User: The target is a MaoC-like domain-containing protein from Pseudomonadota, and the binder is an antibody Fv.

Target sequence: MQKTVKQTQALFDNYGVLNGDNDILHYDDAYAKQRGFRGTLGHGLMYTAYVCDLGAKKFGRDWHYKGRLTVKYVRGVCPGDDLVTTITSDNQVHCKSQFDTTLVGTVGLA

Starting design: VH: QVQLVQSGAEVKKPGSSVKVSCKASGGSFSNFFIHWVRQAPGQGLEWIGRIIPKDGYINYNQKFKGRATITADKSTSTAYMELSSLRSEDTAVYYCARGSVRQRLALVYWGQGTLVTVSS VL: QIQLTQSPSSLSASVGDRVTITCSASSSSYRLYWYQQKPGKAPKAWIYFISNLMSGVPSRFSGSGSGTDYTLTISSLQPEDFATYYCQQYDSGYYTFGGGTKVEIK

Backbone model:
Amino acid sequence: MQKTVKQTQALFDNYGVLNGDNDILHYDDAYAKQRGFRGTLGHGLMYTAYVCDLGAKKFGRDWHYKGRLTVKYVRGVCPGDDLVTTITSDNQVHCKSQFDTTLVGTVGLA
Amino acid sequence: QVQLVQSGAEVKKPGSSVKVSCKASGGSFSNFFIHWVRQAPGQGLEWIGRIIPKDGYINYNQKFKGRATITADKSTSTAYMELSSLRSEDTAVYYCARGSVRQRLALVYWGQGTLVTVSS
Amino acid sequence: QIQLTQSPSSLSASVGDRVTITCSASSSSYRLYWYQQKPGKAPKAWIYFISNLMSGVPSRFSGSGSGTDYTLTISSLQPEDFATYYCQQYDSGYYTFGGGTKVEIK
Repeated sequence: MQKTVKQTQALFDNYGVLNGDNDILHYDDAYAKQRGFRGTLGHGLMYTAYVCDLGAKKFGRDWHYKGRLTVKYVRGVCPGDDLVTTITSDNQVHCKSQFDTTLVGTVGLA
Repeated sequence: QVQLVQSGAEVKKPGSSVKVSCKASGGSFSNFFIHWVRQAPGQGLEWIGRIIPKDGYINYNQKFKGRATITADKSTSTAYMELSSLRSEDTAVYYCARGSVRQRLALVYWGQGTLVTVSS
Repeated sequence: QIQLTQSPSSLSASVGDRVTITCSASSSSYRLYWYQQKPGKAPKAWIYFISNLMSGVPSRFSGSGSGTDYTLTISSLQPEDFATYYCQQYDSGYYTFGGGTKVEIK
């Protein structure tokens, strides 16, 4: 089970307005590149939302009541990346870009 | 309640230098860019540059590169802008500014402005 | 570096008028902002990301953009709206302001 989302600076900027995440690495490309990144970095909670969307599709109504997830953010995603979120048949989760695995974890029911 | 408080007005002669201070309070200092913007009498806003105090990364408007020096002192939560080789056209109000948590790249908090007058 | 050209440089209008201010950029960007400045005071951030109002900005203000052309519109001008409005664009660590548009009461 998979979902692909093109990452854009507008997504990062708009999420930051809603969440109040103030790490400058999400917003300022000149600073992020100075720090050695390919560009600004996506917000980890955005990718957790993609996992939740697939969890709801896989587990149905029970996800709302009993859903559990555990995720670890391992690498960043930049504008222009295609982020592929996958839940395997054995309930493993990963997000992968063209460049890196960016999130790993598990999903299930309690 | 982020506040930016600037040093007082200055009168300078052509060829000299001026250093304007901007003391921040009411929030994190090191994690936000502090910007410098000037406005000559009756004129528009002109961006000079910015510094992030956390690691001293700076960007300058190319027009001011070589004349403007922006620094920050984390221990006093104070940013500085020094402009050298002053000319009469450098007469302006000099502002410091920074973003907010919700709008990191907008210039949300502004100092009160420092009038620098350059005259012979 | 980006260039921003604002027009008009000034305008006179009556309370209740619809006012439109334009900003033309040398390149397009989602990171375009508007500021309001009253005489003797520092600018205030007014609109972010082309069209979103900062908190406390009245709903009679709106922003839009197409390609490299951006507008600020006041649907029904009020006495407190007399000010100078600046567009500003961020690109790759550099901040550029437009020349400003002064809105005066007739």

How does this design sit on the target?

Reply: All structures and binding effects here are computed predictions, not laboratory measurements. Numbering is sequential along each chain. Binder residues are marked HC (heavy chain) or LC (light chain), and unmarked residues are the target's.

HC Phe33, HC Ile52, HC Asp55 and HC Tyr57 gather around Tyr31. HC Arg50 forms a salt bridge with Asp28, and LC Arg31 forms one with Asp13. The third HC loop lies against Asn22, Tyr27 and Asp28, while LC Tyr90 hydrogen-bonds to Asp28 and Asp29. This is the first template, the best design so far, on which mutants are built and judged.

User: What does HC Y57Q + LC R31F do?

Reply: The mutant is a poorer predicted binder, so the template stays. HC Gln57 gains a hydrogen bond to Gln34 but leaves Ala30. LC Phe31 keeps Gln9 but loses the Asp13 salt bridge and a hydrogen bond to the Tyr27 backbone. Those polar losses may explain it, though neither mutation is isolated.

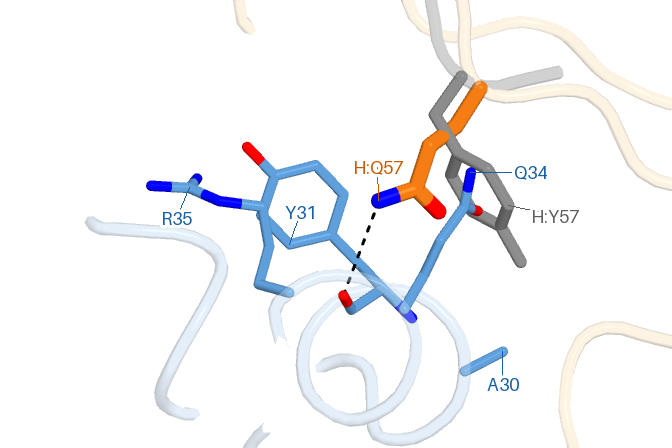
HC Y57Q, old side chain gray and new orange, is shown with target Ala30, Tyr31, Gln34 and Arg35 in blue. Here and below, any dashes link polar atoms that lie close in one sampled model; the text counts only contacts that most of the models share.

User: And HC R50K?

Reply: It is a better predicted binder and becomes the template. Lysine keeps the Asp28 salt bridge. HC Phe33 now touches Asp28, HC Ile52 reaches Ile24 and HC Arg102 bonds to the Val17 backbone, although HC Tyr57 leaves Ala30 and HC Leu105 leaves Asp28. The smaller charged group may let its neighbours settle closer.

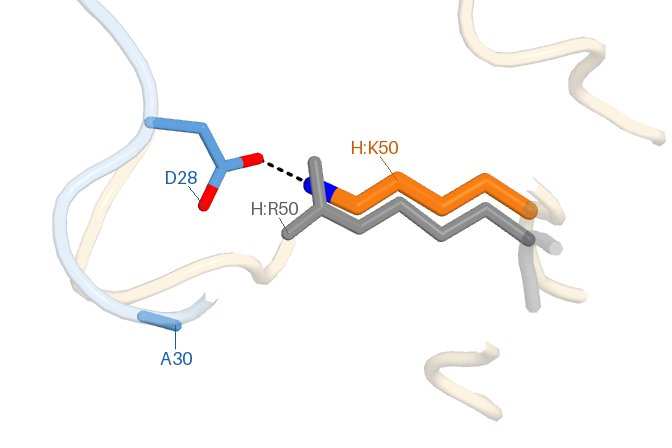
HC R50K is shown with target Asp28 and Ala30.

User: How about HC L105Q + LC Y30R?

Reply: This pair gives a poorer predicted binder and is dropped. HC Gln105 rests on Tyr27 as leucine does. LC Tyr30 hydrogen-bonds to Asp13 and the backbone of Gln9 and Ala10, whereas arginine finds no stable partner, a plausible source of the decline.

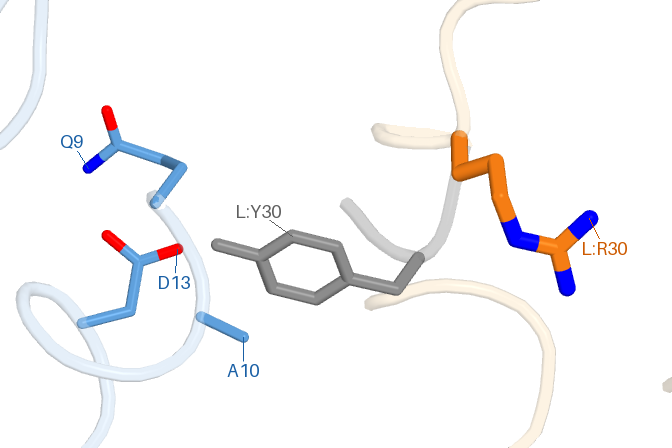
LC Y30R is shown with target Gln9, Ala10 and Asp13.

User: What happens with HC F33I + V101L?

Reply: The result is a poorer predicted binder, and the template holds. HC Ile33 retains Ile24 but loses the ring's contacts with Asp28 and Tyr31. HC Leu101 trades Gly20 for Asn22, Ile24 and Tyr27, while its loop loses hydrogen bonds to the backbone of Val17, Leu18 and Asn22. The new packing apparently cannot repay these losses.

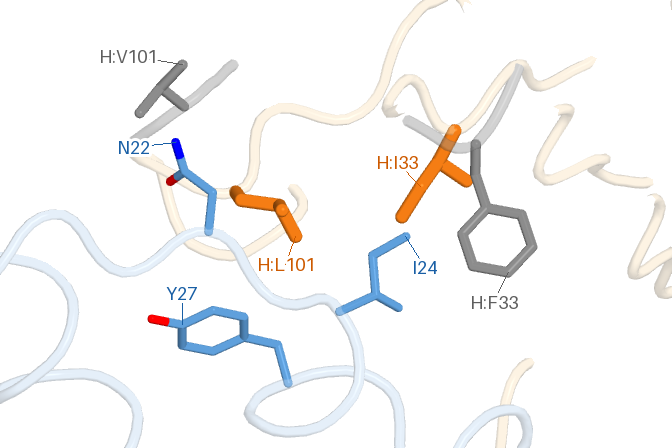
HC F33I + V101L is shown with target Asn22, Ile24 and Tyr27, the old binder overlaid on the new pose.

User: And LC F49Y + G93A?

Reply: Neither is kept, as the mutant is a poorer predicted binder. LC Tyr49 adds Val17 to its Asp13 contact, and LC Ala93, like glycine, only grazes the target. Elsewhere, HC Phe33 and HC Asp55 stop packing against Tyr31, which may outweigh the gain.

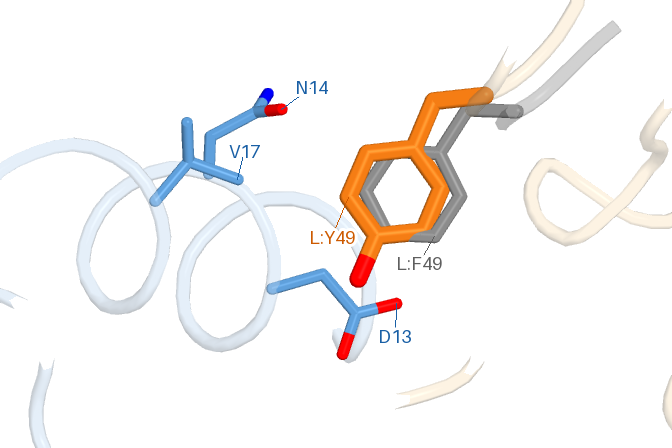
LC F49Y is shown with target Asp13, Asn14 and Val17.

User: What does HC L105A do?

Reply: Alanine makes a poorer predicted binder, so leucine stays. Leucine lies against Tyr27, but a lone methyl group makes no lasting contact. HC Arg102 also loses its bonds to the Val17 and Leu18 backbone, suggesting that a side chain long enough to reach Tyr27 helps position the loop.

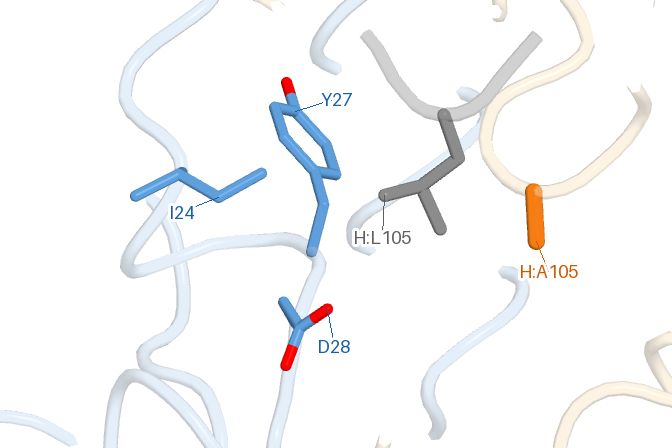
HC L105A is shown with target Ile24, Tyr27 and Asp28.

User: How does HC R104P + LC Y30H fare?

Reply: It is a better predicted binder, and both mutations enter the template. HC Pro104 gives up arginine's hydrogen bonds to Asn22 but still sits against Asn22 and Tyr27. LC His30 keeps the Asp13 hydrogen bond and touches Gln9 and Ala10 without bonding to their backbone. These contacts do not explain the gain. Proline may stiffen the loop, but either mutation could be responsible.

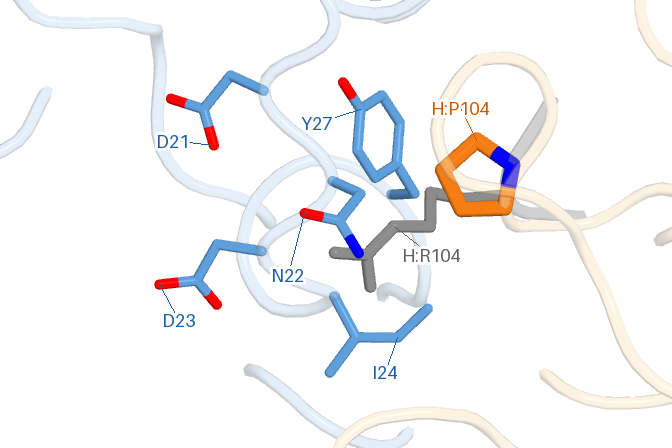
HC R104P is shown with target Asn22, Ile24 and Tyr27.

User: What about HC D55W + LC H30N?

Reply: That is a far poorer predicted binder and is set aside. HC Trp55 still hydrogen-bonds to Tyr31, but replaces aspartate's salt bridge to Arg35 with packing. LC Asn30 keeps the Asp13 bond while losing Gln9 and Ala10. HC Phe33 also leaves Asp28 and HC Ile52 leaves Ile24, so lost charge, added bulk and reduced packing could all contribute.

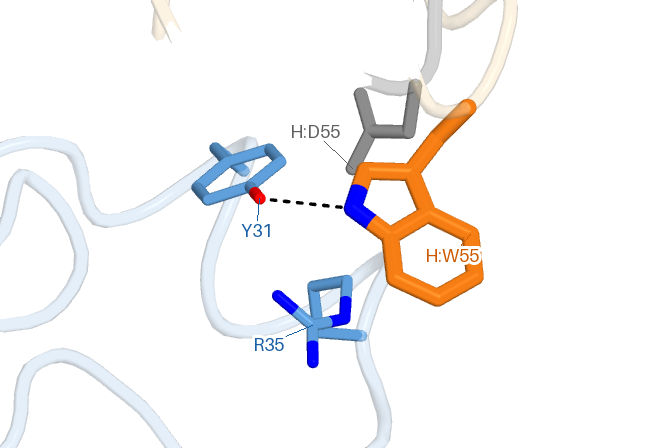
HC D55W is shown with target Tyr31 and Arg35.

User: And HC I52F + Q103M?

Reply: Together they make a better predicted binder, the new template. HC Phe52 contacts Ile24 and Tyr31 as isoleucine does, and HC Met103, like glutamine, only brushes Val17. HC Arg102 gains packing against Val17, and HC Leu105 against Asp28. The fit may be snugger, but neither mutation can be credited alone.

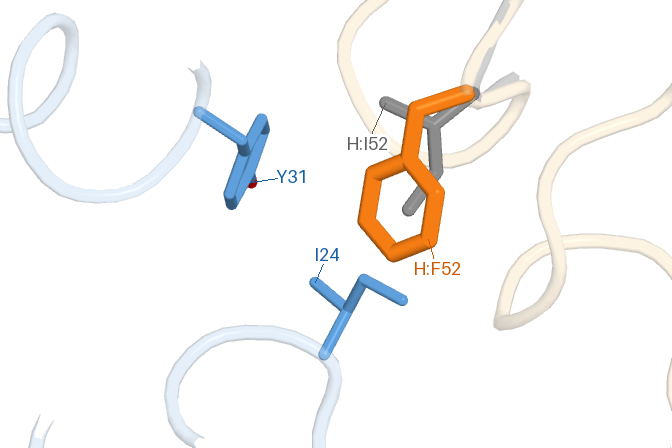
HC I52F is shown with target Ile24 and Tyr31.

User: What comes of LC R31Y?

Reply: The mutant is a poorer predicted binder, so arginine remains. Tyrosine hydrogen-bonds to Gln9, Asp13 and the Tyr27 backbone, but cannot form arginine's salt bridge with Asp13. As with the earlier phenylalanine, a neutral ring seems an inadequate substitute for positive charge.

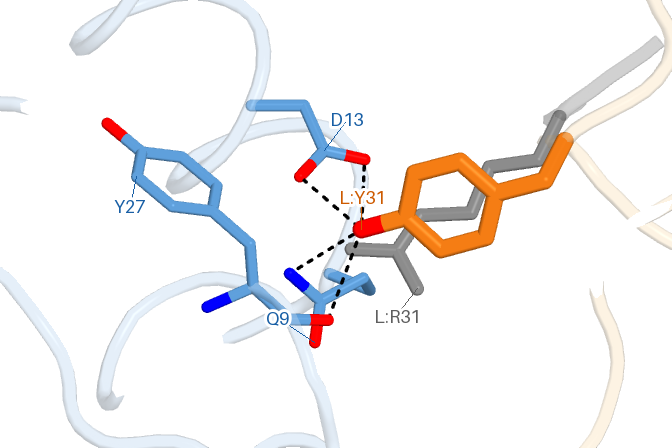
LC R31Y is shown with target Gln9, Asp13 and Tyr27.

User: How about HC L105Y + LC S92R?

Reply: A far poorer predicted binder results, leaving the template unchanged. HC Tyr105 keeps Tyr27 but leaves Asp28 and bonds to Asp13. Its loop's contacts with Asn22 rearrange, and HC Phe33 loses Tyr31. LC Arg92, like serine, hardly meets Asp29 and Ala30. The large ring may distort the fit, though a cost from arginine cannot be excluded.

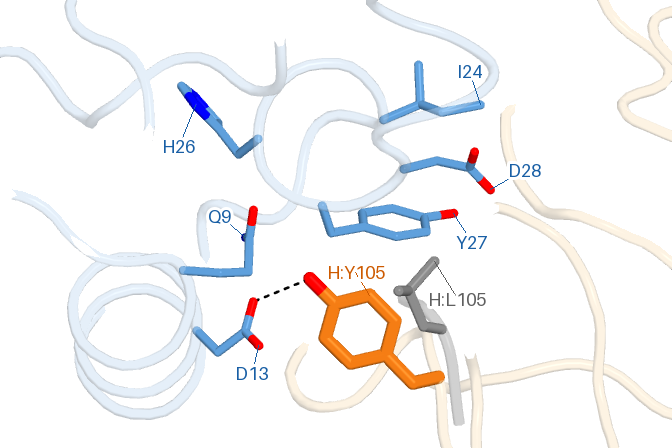
HC L105Y is shown with target Asp13, Tyr27 and Asp28.

User: And HC V101T?

Reply: Predicted binding is about the same, and valine stays. Threonine has a similar branched shape and touches the same Gly20 and Asn22, so shape may matter more here than polarity. LC Phe49 loses Val17 at no evident cost.

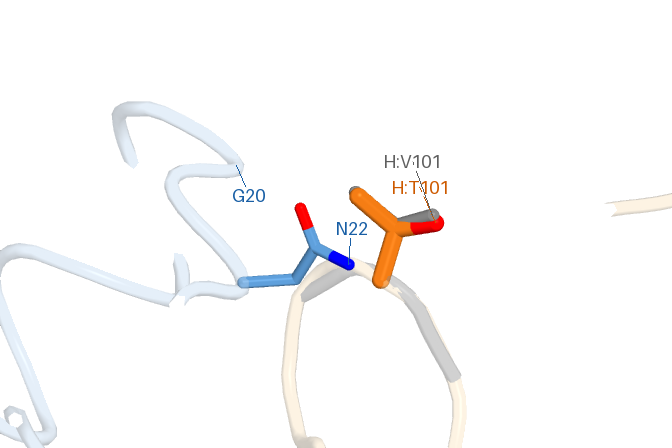
HC V101T is shown with target Gly20 and Asn22.

User: What does HC L105I + LC Y90K do?

Reply: It is a comparable predicted binder, so the template stands. HC Ile105 holds Tyr27 but loses Asp28. LC Lys90 replaces tyrosine's hydrogen bonds to Asp28 and Asp29 with a salt bridge to Asp28. Both mutations may be tolerated, or their effects may cancel.

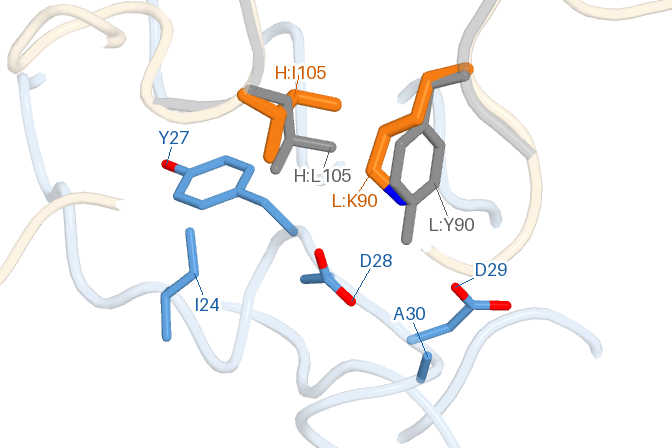
HC L105I + LC Y90K is shown with target Tyr27, Asp28 and Asp29.

User: What about HC F33R + Y57V?

Reply: This one is a poorer predicted binder and is not carried forward. HC Arg33 gains a salt bridge to Asp28 but loses Tyr31, while HC Val57 still touches Tyr31 and Gln34. Since HC Lys50 already pairs with Asp28, another charge may be worth less than the aromatic packing surrendered.

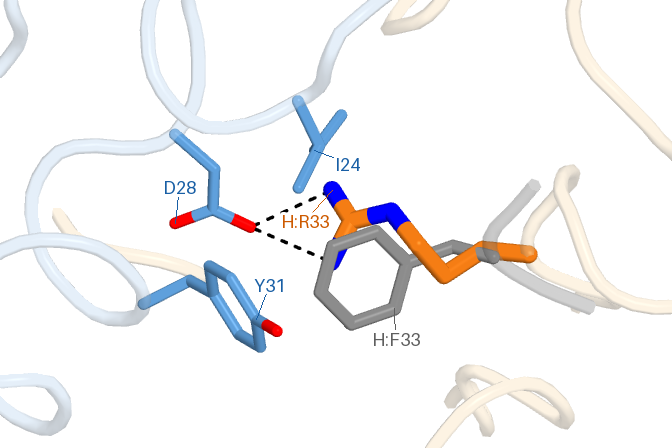
HC F33R is shown with target Ile24, Asp28 and Tyr31.

User: And HC F52L?

Reply: Leucine gives an about equal predicted binder, and phenylalanine is retained. Both contact Ile24 and Tyr31, so this hydrophobic site does not appear to need a ring. HC Phe33 loses Tyr31 here too, so that loss alone does not explain the earlier declines.

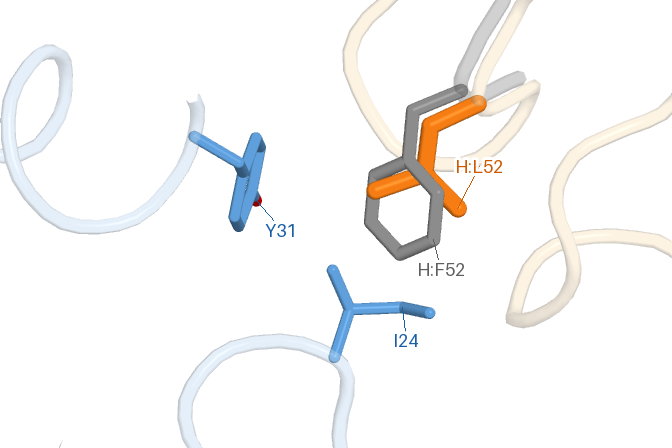
HC F52L is shown with target Ile24 and Tyr31.

User: Which design is best overall?

Reply: The template carrying HC R50K + I52F + Q103M + R104P and LC Y30H. It is a far better predicted binder than the start, with a confidently modelled interface.

Final design: VH: QVQLVQSGAEVKKPGSSVKVSCKASGGSFSNFFIHWVRQAPGQGLEWIGKIFPKDGYINYNQKFKGRATITADKSTSTAYMELSSLRSEDTAVYYCARGSVRMPLALVYWGQGTLVTVSS VL: QIQLTQSPSSLSASVGDRVTITCSASSSSHRLYWYQQKPGKAPKAWIYFISNLMSGVPSRFSGSGSGTDYTLTISSLQPEDFATYYCQQYDSGYYTFGGGTKVEIK

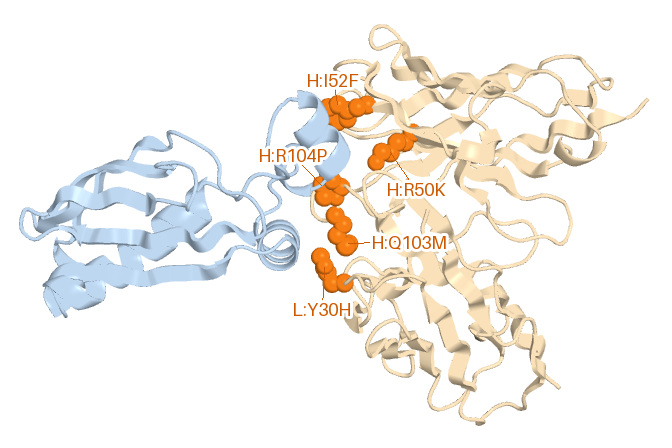
The whole final complex shows the target in pale blue, the binder in pale orange and side chains differing from the start as orange spheres.

User: What does this target want from a binder?

Reply: The predictions favor positive partners for its aspartates: lysine at HC 50 for Asp28, and arginine at LC 31 for Asp13. Polar support comes from LC His30, which bonds to Asp13 while covering Gln9 and Ala10, and from LC Tyr90, where lysine may also serve.

Around Ile24 and Tyr31, they favor hydrophobic packing from HC Phe33, HC Tyr57 and either phenylalanine or leucine at HC 52, with HC Asp55 supplying a hydrogen bond. Along Gly20, Asn22 and Tyr27, they favor valine or threonine at HC 101, proline at HC 104 and a medium aliphatic side chain at HC 105. Several of these preferences rest on paired mutations.

The predictions argue against removing the charge at LC 31 or trimming HC 105 to alanine. Less certainly, they disfavor large rings at HC 55 and HC 105, arginine or asparagine at LC 30, and giving up the ring at HC 33.